Engineer: How does a nanobody grip a surface where exposed hydrophobic side chains lie among acidic ones, so that covering the first risks stripping water from the second? That is the problem posed by this site on the DUF6984 domain-containing protein from Acinetobacter vivianii.

The target sequence is: MKRLLKSGEKDFIFSMLDKINRKDYLSKIFDLVYVNEANDGGMGGLTFFIENNSDFDRSFGEVLVSVEFYDFDKIKVIATLNLDNKNQLYELDIFKVDFSPLSHPLDNSYRIERILD

The starting nanobody is: DVQLVESGGGLVNPGGSLRLSCAASGRTDGIYAMGWFRQAPGKEREFVVAITLGGRPDDAVSLEGRFTISRDNAKNTVYLQINSLRPEDTAVYYCASGMKTYDDEDGILSKTPYWGQGTLVTVSS

Co-folded model of the target and the binder:
């Protein structure tokens, strides 16, 4: 079900974009962005909606930024922010390497350890 | 669905090396990561090493340096190289894969893990 992006999620995405000096994408996020939670076993992935009703099929375009951090259980997590085929924010892909759920809601309590190239 | 078949387990002496393989078959076009886990007797399954298979081929993540993962670029096959084997490495080693799909109508991302049946590695004490 579609919901608004939570403030913690927004803050974390801000931190990702800040690492690559691409805060310009924040204006697109802050314009009342709706998301669906990914069916990923509770890892915290999101799909972004550009608009409520689209006449165009969206597909993966490219990786914008990928970062590494550690969950509170010390398991490595990779967060990847992807753009669609029209260069708009498409998804936040969360991969916790042991496939277990993220132990805390995504926010700035997680510290980005490094950018993955 | 994806089927994972591990091979290469066996009995080895301490200090030795072993190479495990995991072949993925079936619906493999959505696999975004593959990895290895292990479960020693009386212990919980633990993460060993994983690699992403998407747009970042060098993003291997491992428990420690004795475990390395590599991929056959032509196949959905990954290998676990275990060096400097110790008796505490005795475990059933499981291959796992993450499958990524998108719903046709609303585009919701789904991620589903698949597991192999395991291959036993025994390090003599």
């Amino acid at each position: 079900m579609k919901r608004l992006l939570k403030s913690g999620e927004k803050d974390f995405i801000f931190s990702m974009l800040d690492k690559i000096n691409r805060k310009d994408y924040l204006s697109k996020i802050f314009d009342l962005v709706y998301v669906n939670e990914a069916n990923d076993g509770g890892m915290g992935g999101l799909t972004f909606f550009i608009e409520n009703n689209s006449d165009f099929d969206r597909s993966f375009g490219e990786v914008l930024v990928s970062v590494e951090f550690y969950d509170f259980d010390k398991i490595k997590v990779i967060a990847t922010l992807n753009l669609d085929n029209k260069n708009q924010l498409y998804e936040l892909d969360i991969f916790k390497v042991d496939f277990s759920p993220l132990s805390h809601p995504l926010d700035n309590s997680y510290r980005i350890e490094r950018i993955l190239d | 669905d994806v089927q994972l078949v591990e091979s290469g387990g066996g009995l080895v002496n301490p200090g030795g090396s072993l190479r495990l393989s995991c072949a993925a078959s079936g619906r493999t076009d959505g696999i975004y990561a593959m990895g290895w886990f292990r479960q020693a007797p009386g212990k919980e399954r633990e993460f060993v090493v994983a690699i992403t298979l998407g747009g970042r081929p060098d993003d291997a993540v491992s428990l420690e340096g004795r475990f390395t993962i590599s991929r056959d670029n032509a196949k959905n096959t990954v290998y676990l190289q275990i060096n400097s084997l110790r008796p505490e490495d005795t475990a059933v080693y499981y291959c796992a894969s993450g499958m990524k799909t998108y719903d046709d109508e609303d585009g919701i991302l789904s991620k589903t893990p698949y597991w192999g049946q395991g291959t036993l590695v025994t390090v003599s004490s």

Analyst: All structures and binding effects here come from computation, not measurement. Numbering runs sequentially along each chain, with no antibody scheme.

Engineer: The binder's Ser110, in CDR3, grazes target Asn39. In the model, does S110E tighten or loosen the complex?

Analyst: Neither; the modelled complex is about as tight. Glu110 hydrogen-bonds to Asn39, but that may only repay the cost of bringing another acid to an acidic surface. Ser110 stays.

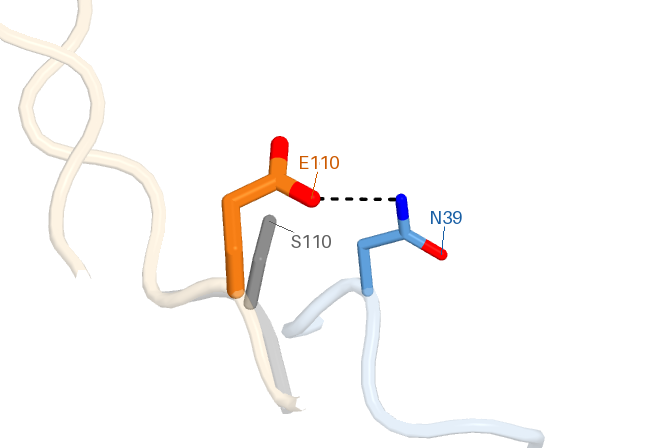
S110E beside target Asn39, with the old side chain gray, the new one orange and target residues blue. Here and below, any dashes link polar atoms that lie close in one sampled model; a bond that most other predictions lack is treated as absent in the text.

Engineer: Leu109, in CDR3, rests against target Ala38 and makes a backbone hydrogen bond with Asn39. How does L109F alter recognition?

Analyst: Predicted recognition improves greatly. Phe109 keeps both contacts and reaches target Gly45 and Glu91. Glycine has no side chain, so it probably leaves room for a broad ring to lie close. This becomes the working design.

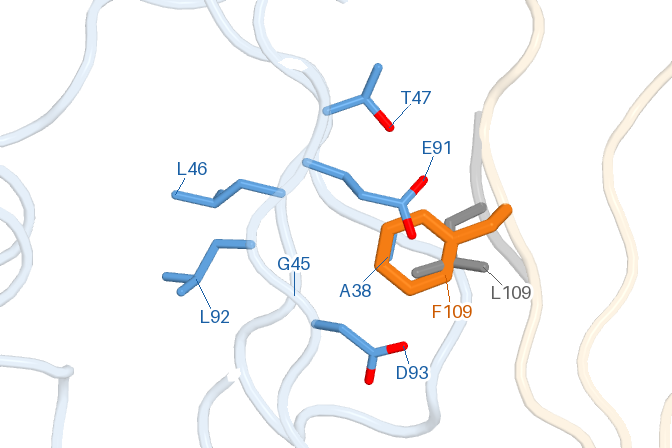
L109F with target Ala38, Gly45, Thr47 and Glu91.

Engineer: Asp59, in CDR2, forms salt bridges with target Lys76 and Arg114 but sits near Glu68. Which way does binding move with D59V?

Analyst: Neither way, in the prediction. Val59 touches target Ile78 and Leu116 instead. Hydrophobic contact and relief from repulsion seem to offset the lost bridges. Asp59 stays.

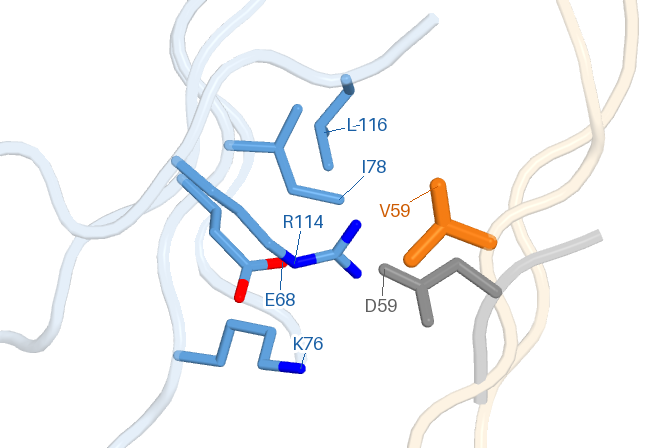
D59V among target Glu68, Lys76, Ile78, Arg114 and Leu116.

Engineer: Arg56, in CDR2, only brushes target Asp117. Would R56S give a stronger or weaker binder?

Analyst: The predicted strength is comparable. Ser56 makes no lasting contact, and the bridge from binder Asp59 to target Lys76 goes too. Apparently neither matters much. Arg56 stays.

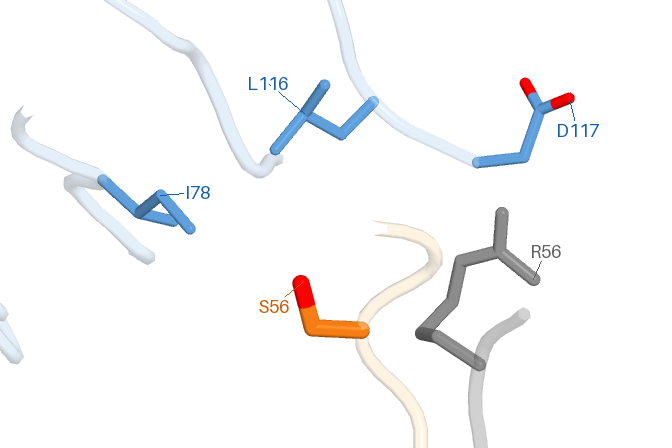
R56S near target Ile78, Leu116 and Asp117.

Engineer: Tyr32, in CDR1, lies against target Phe95 and Phe99. Does Y32T help or harm binding?

Analyst: It harms predicted binding. Thr32 holds no contact with the target, probably because it is too short to reach those rings. Tyr32 stays.

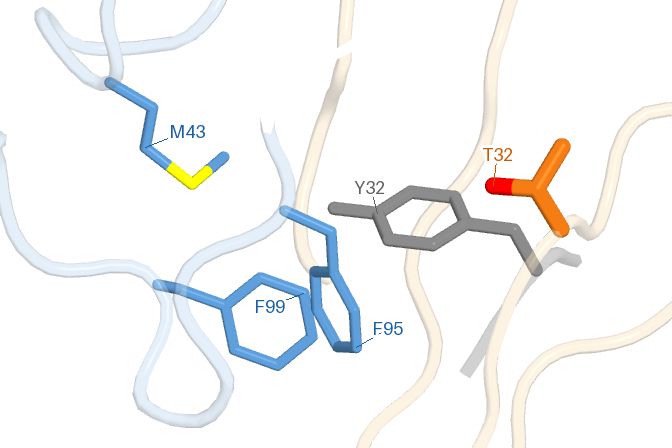
Y32T near target Met43, Phe95 and Phe99.

Engineer: Back to Arg56 and its faint contact with target Asp117. Would R56H mature affinity?

Analyst: No, computed affinity stays flat. Like serine, histidine finds no stable partner, which suggests a peripheral position. The mutation is dropped.

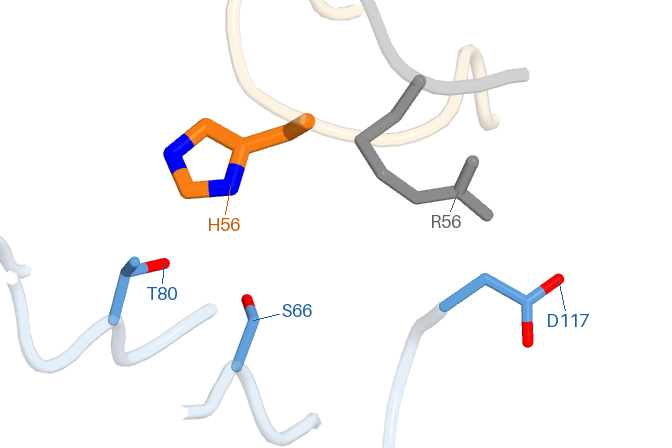
R56H near target Ser66, Thr80 and Asp117.

Engineer: Gly98, in CDR3, hardly meets target Phe99. Does G98L tighten or loosen the complex?

Analyst: It tightens the modelled complex. Leu98 nestles against target Phe95 and Phe99, likely filling space that glycine leaves empty. Binder Pro113 loses contact with Phe99, while Tyr32 gains contact with target Asp93 and Phe109 adds a backbone hydrogen bond to Thr47. Leu98 joins Phe109 in the working design.

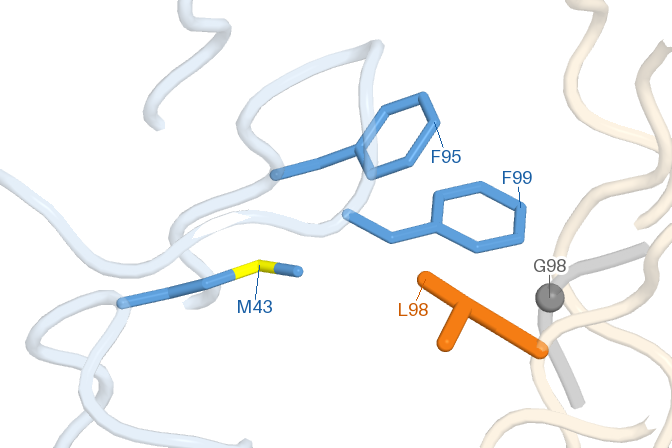
G98L beside target Met43, Phe95 and Phe99.

Engineer: Lys111, in CDR3, forms a salt bridge with target Asp93, touches Asp40, and hydrogen-bonds to the backbones of Asn39 and Ile94. What does K111R do to recognition?

Analyst: Predicted recognition worsens. Arg111 keeps all of that and adds target Phe95, but binder Ala96 loses target Phe99 and Ser110 loses Asn39. The bulkier guanidinium group may push the loop out of place. Lys111 stays.

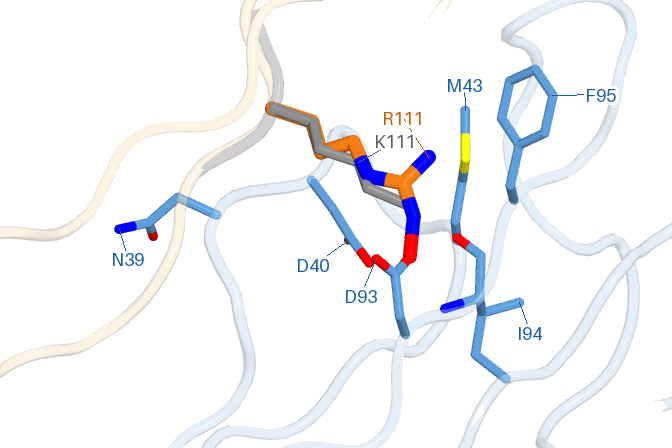
K111R with target Asn39, Asp40, Asp93, Ile94 and Phe95.

Engineer: Asp58, in CDR2, has no persistent contact with the target. In which direction does D58Y move binding?

Analyst: Upward: predicted binding improves. Tyr58 lies across target Lys76, Ile78 and Val97, though binder Val61 gives up Lys76 and Val97. The ring probably covers these hydrophobic side chains and the lysine's carbon stem more effectively. The working design now also carries Tyr58.

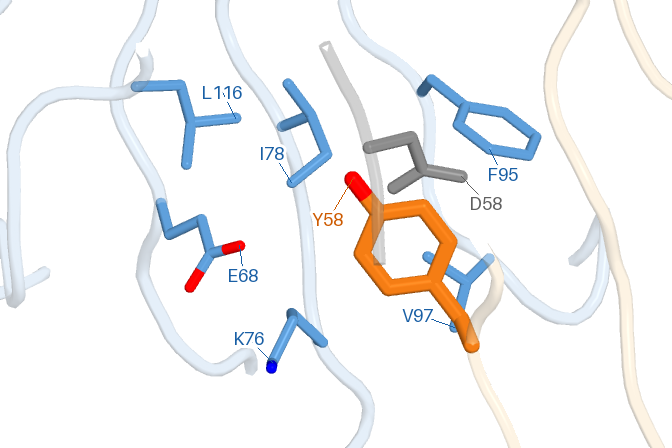
D58Y near target Lys76, Ile78 and Val97, with the old binder superimposed on the new pose.

Engineer: Phe109 contacts target Ala38, Gly45 and Glu91, with backbone hydrogen bonds to Asn39 and Thr47. Is the F109R mutant stronger or weaker?

Analyst: Weaker, by prediction. Arg109 gains a salt bridge with target Glu91 and a hydrogen bond to Tyr90, but loses Ala38, Gly45 and Thr47. Binder Tyr102 also loses its hold on Tyr90 and Glu91. A charge pair seems a poor trade for the ring's fit, so Phe109 stays.

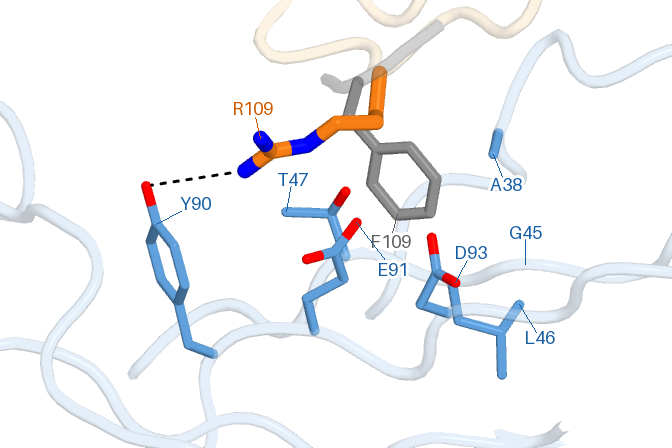
F109R with target Ala38, Gly45, Thr47, Tyr90 and Glu91.

Engineer: Ser97, in CDR3, just skims target Phe99. Tell me plainly whether S97L helps or harms.

Analyst: Neither, really, in the model. Leu97 is just as marginal against Phe99, perhaps because this position points away from the interface. Binder Tyr58 picks up target Phe95 without evident benefit. Ser97 stays.

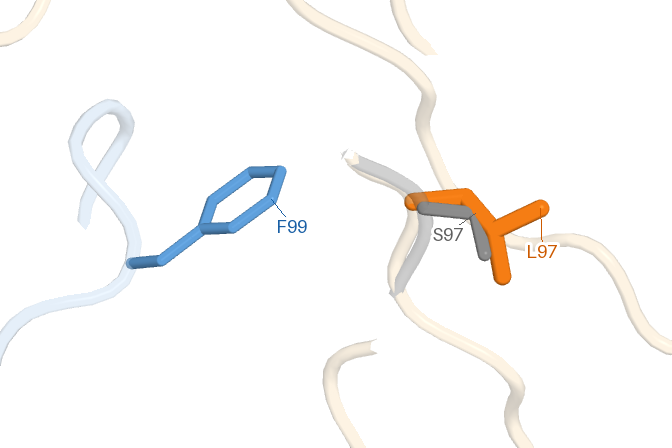
S97L near target Phe99.

Engineer: Lys100, in CDR3, forms salt bridges with target Glu91 and Asp93. Is K100R an affinity-maturing change?

Analyst: No, it erodes predicted affinity. Both bridges survive, but binder Tyr102 loses target Tyr90, and Phe109 loses its bond to Thr47. As at position 111, arginine's larger head may unsettle its neighbours. Lys100 stays.

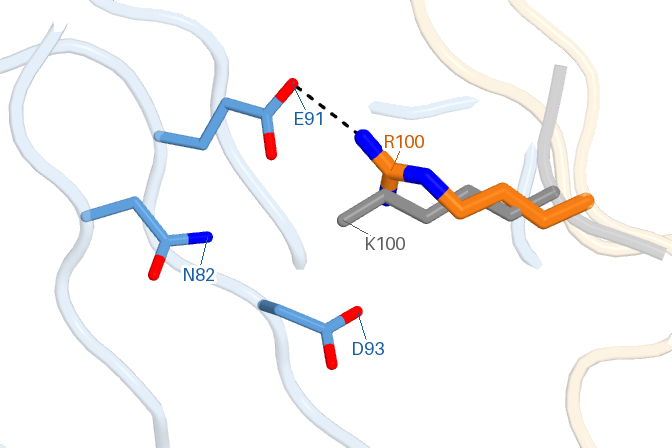
K100R with target Asn82, Glu91 and Asp93.

Engineer: Arg56 now sits near the like charge of target Arg114. Does R56K tighten or loosen the complex?

Analyst: The modelled complex holds about as before. Lys56 has no regular partner, and binder Tyr58 again reaches target Phe95. Removing that close approach of charges seems to matter little. Arg56 stays.

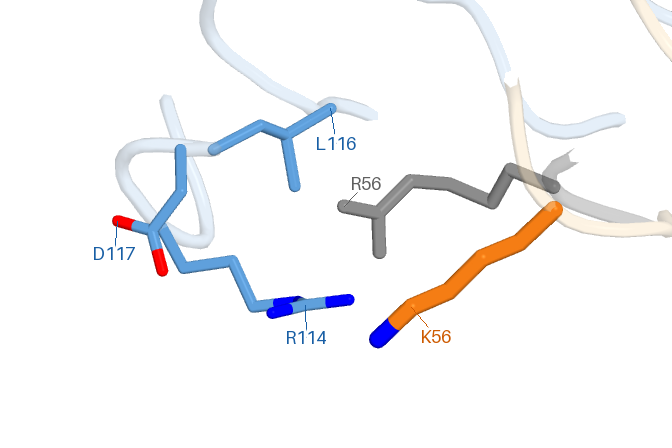
R56K near target Arg114, Leu116 and Asp117.

Engineer: Tyr32 now hydrogen-bonds to target Asp93 and leans on both it and Phe95. How does Y32P affect recognition?

Analyst: Computed recognition worsens. Pro32 loses those contacts. Proline may also constrain the loop, but lack of reach would explain both this mutant and the threonine one. Tyr32 stays.

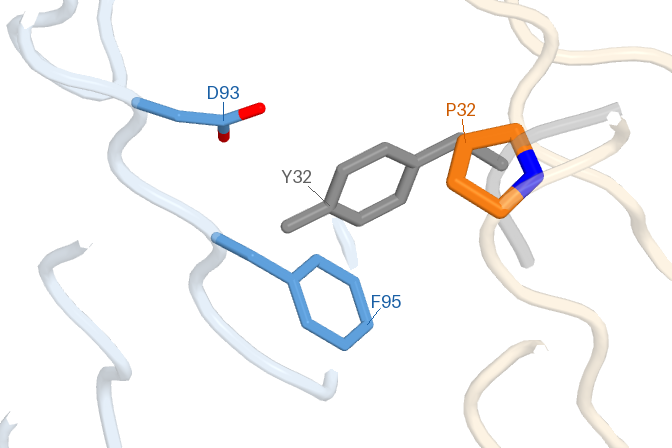
Y32P near target Asp93 and Phe95.

Engineer: Phe109 still spans target Ala38, Gly45 and Glu91. Which way does binding go with the reversion F109L?

Analyst: Downward: predicted binding deteriorates. Leu109 keeps Ala38 and both backbone hydrogen bonds but misses Gly45 and Glu91. Binder Tyr32 also loses its bond to target Asp93, and Ser110 loses Asn39. With the loop's backbone bonds intact, the ring's wider coverage looks like the advantage. Phe109 stays.

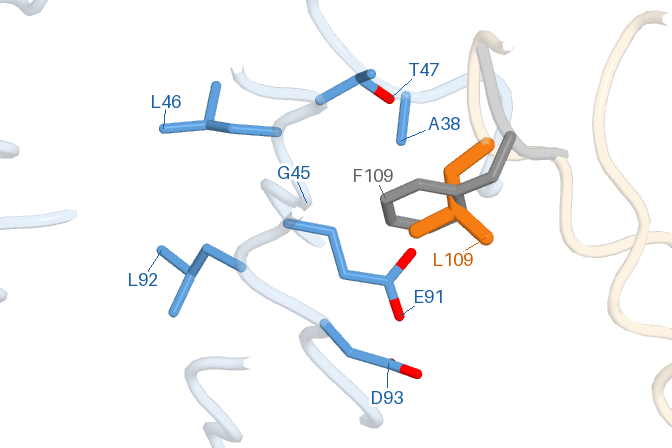
F109L with target Ala38, Gly45, Thr47 and Glu91.

Engineer: Which design comes out best overall?

Analyst: The one carrying L109F, G98L and D58Y. It is predicted to bind far better than the starting nanobody, with a confidently modelled interface.

Its sequence is: DVQLVESGGGLVNPGGSLRLSCAASGRTDGIYAMGWFRQAPGKEREFVVAITLGGRPYDAVSLEGRFTISRDNAKNTVYLQINSLRPEDTAVYYCASLMKTYDDEDGIFSKTPYWGQGTLVTVSS

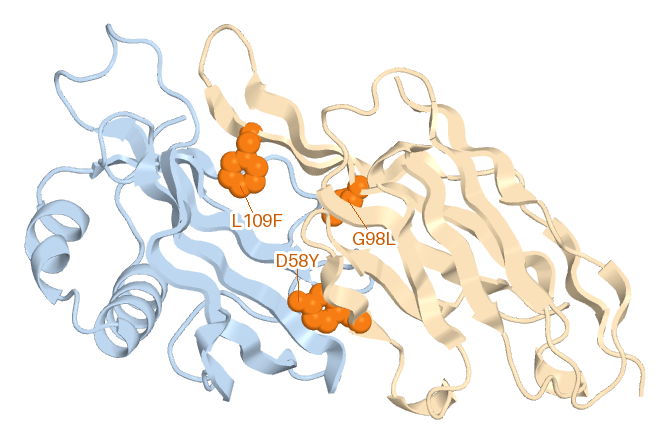
The whole final complex, with the target pale blue, the binder pale orange and the side chains that differ from the start as orange spheres.

Engineer: So what does this target want from a binder?

Analyst: The predictions favor hydrophobic cover in three places: phenylalanine at binder position 109 over target Ala38 and Gly45, Leu98 against Phe95 and Phe99, and Tyr58 across Lys76, Ile78 and Val97. Tyr32 suits the border between target Phe95 and Asp93, offering both a ring and a hydroxyl. For the acids Glu91 and Asp93, they favor the binder's Lys100 and Lys111, alongside CDR3's backbone bonds to Asn39.

They disfavor arginine at 100, 109 or 111, short side chains at 32, and leucine in place of the ring at 109. The mutations at 56, 59, 97 and 110 make little predicted difference, so an extra contact alone is no reason to expect tighter binding.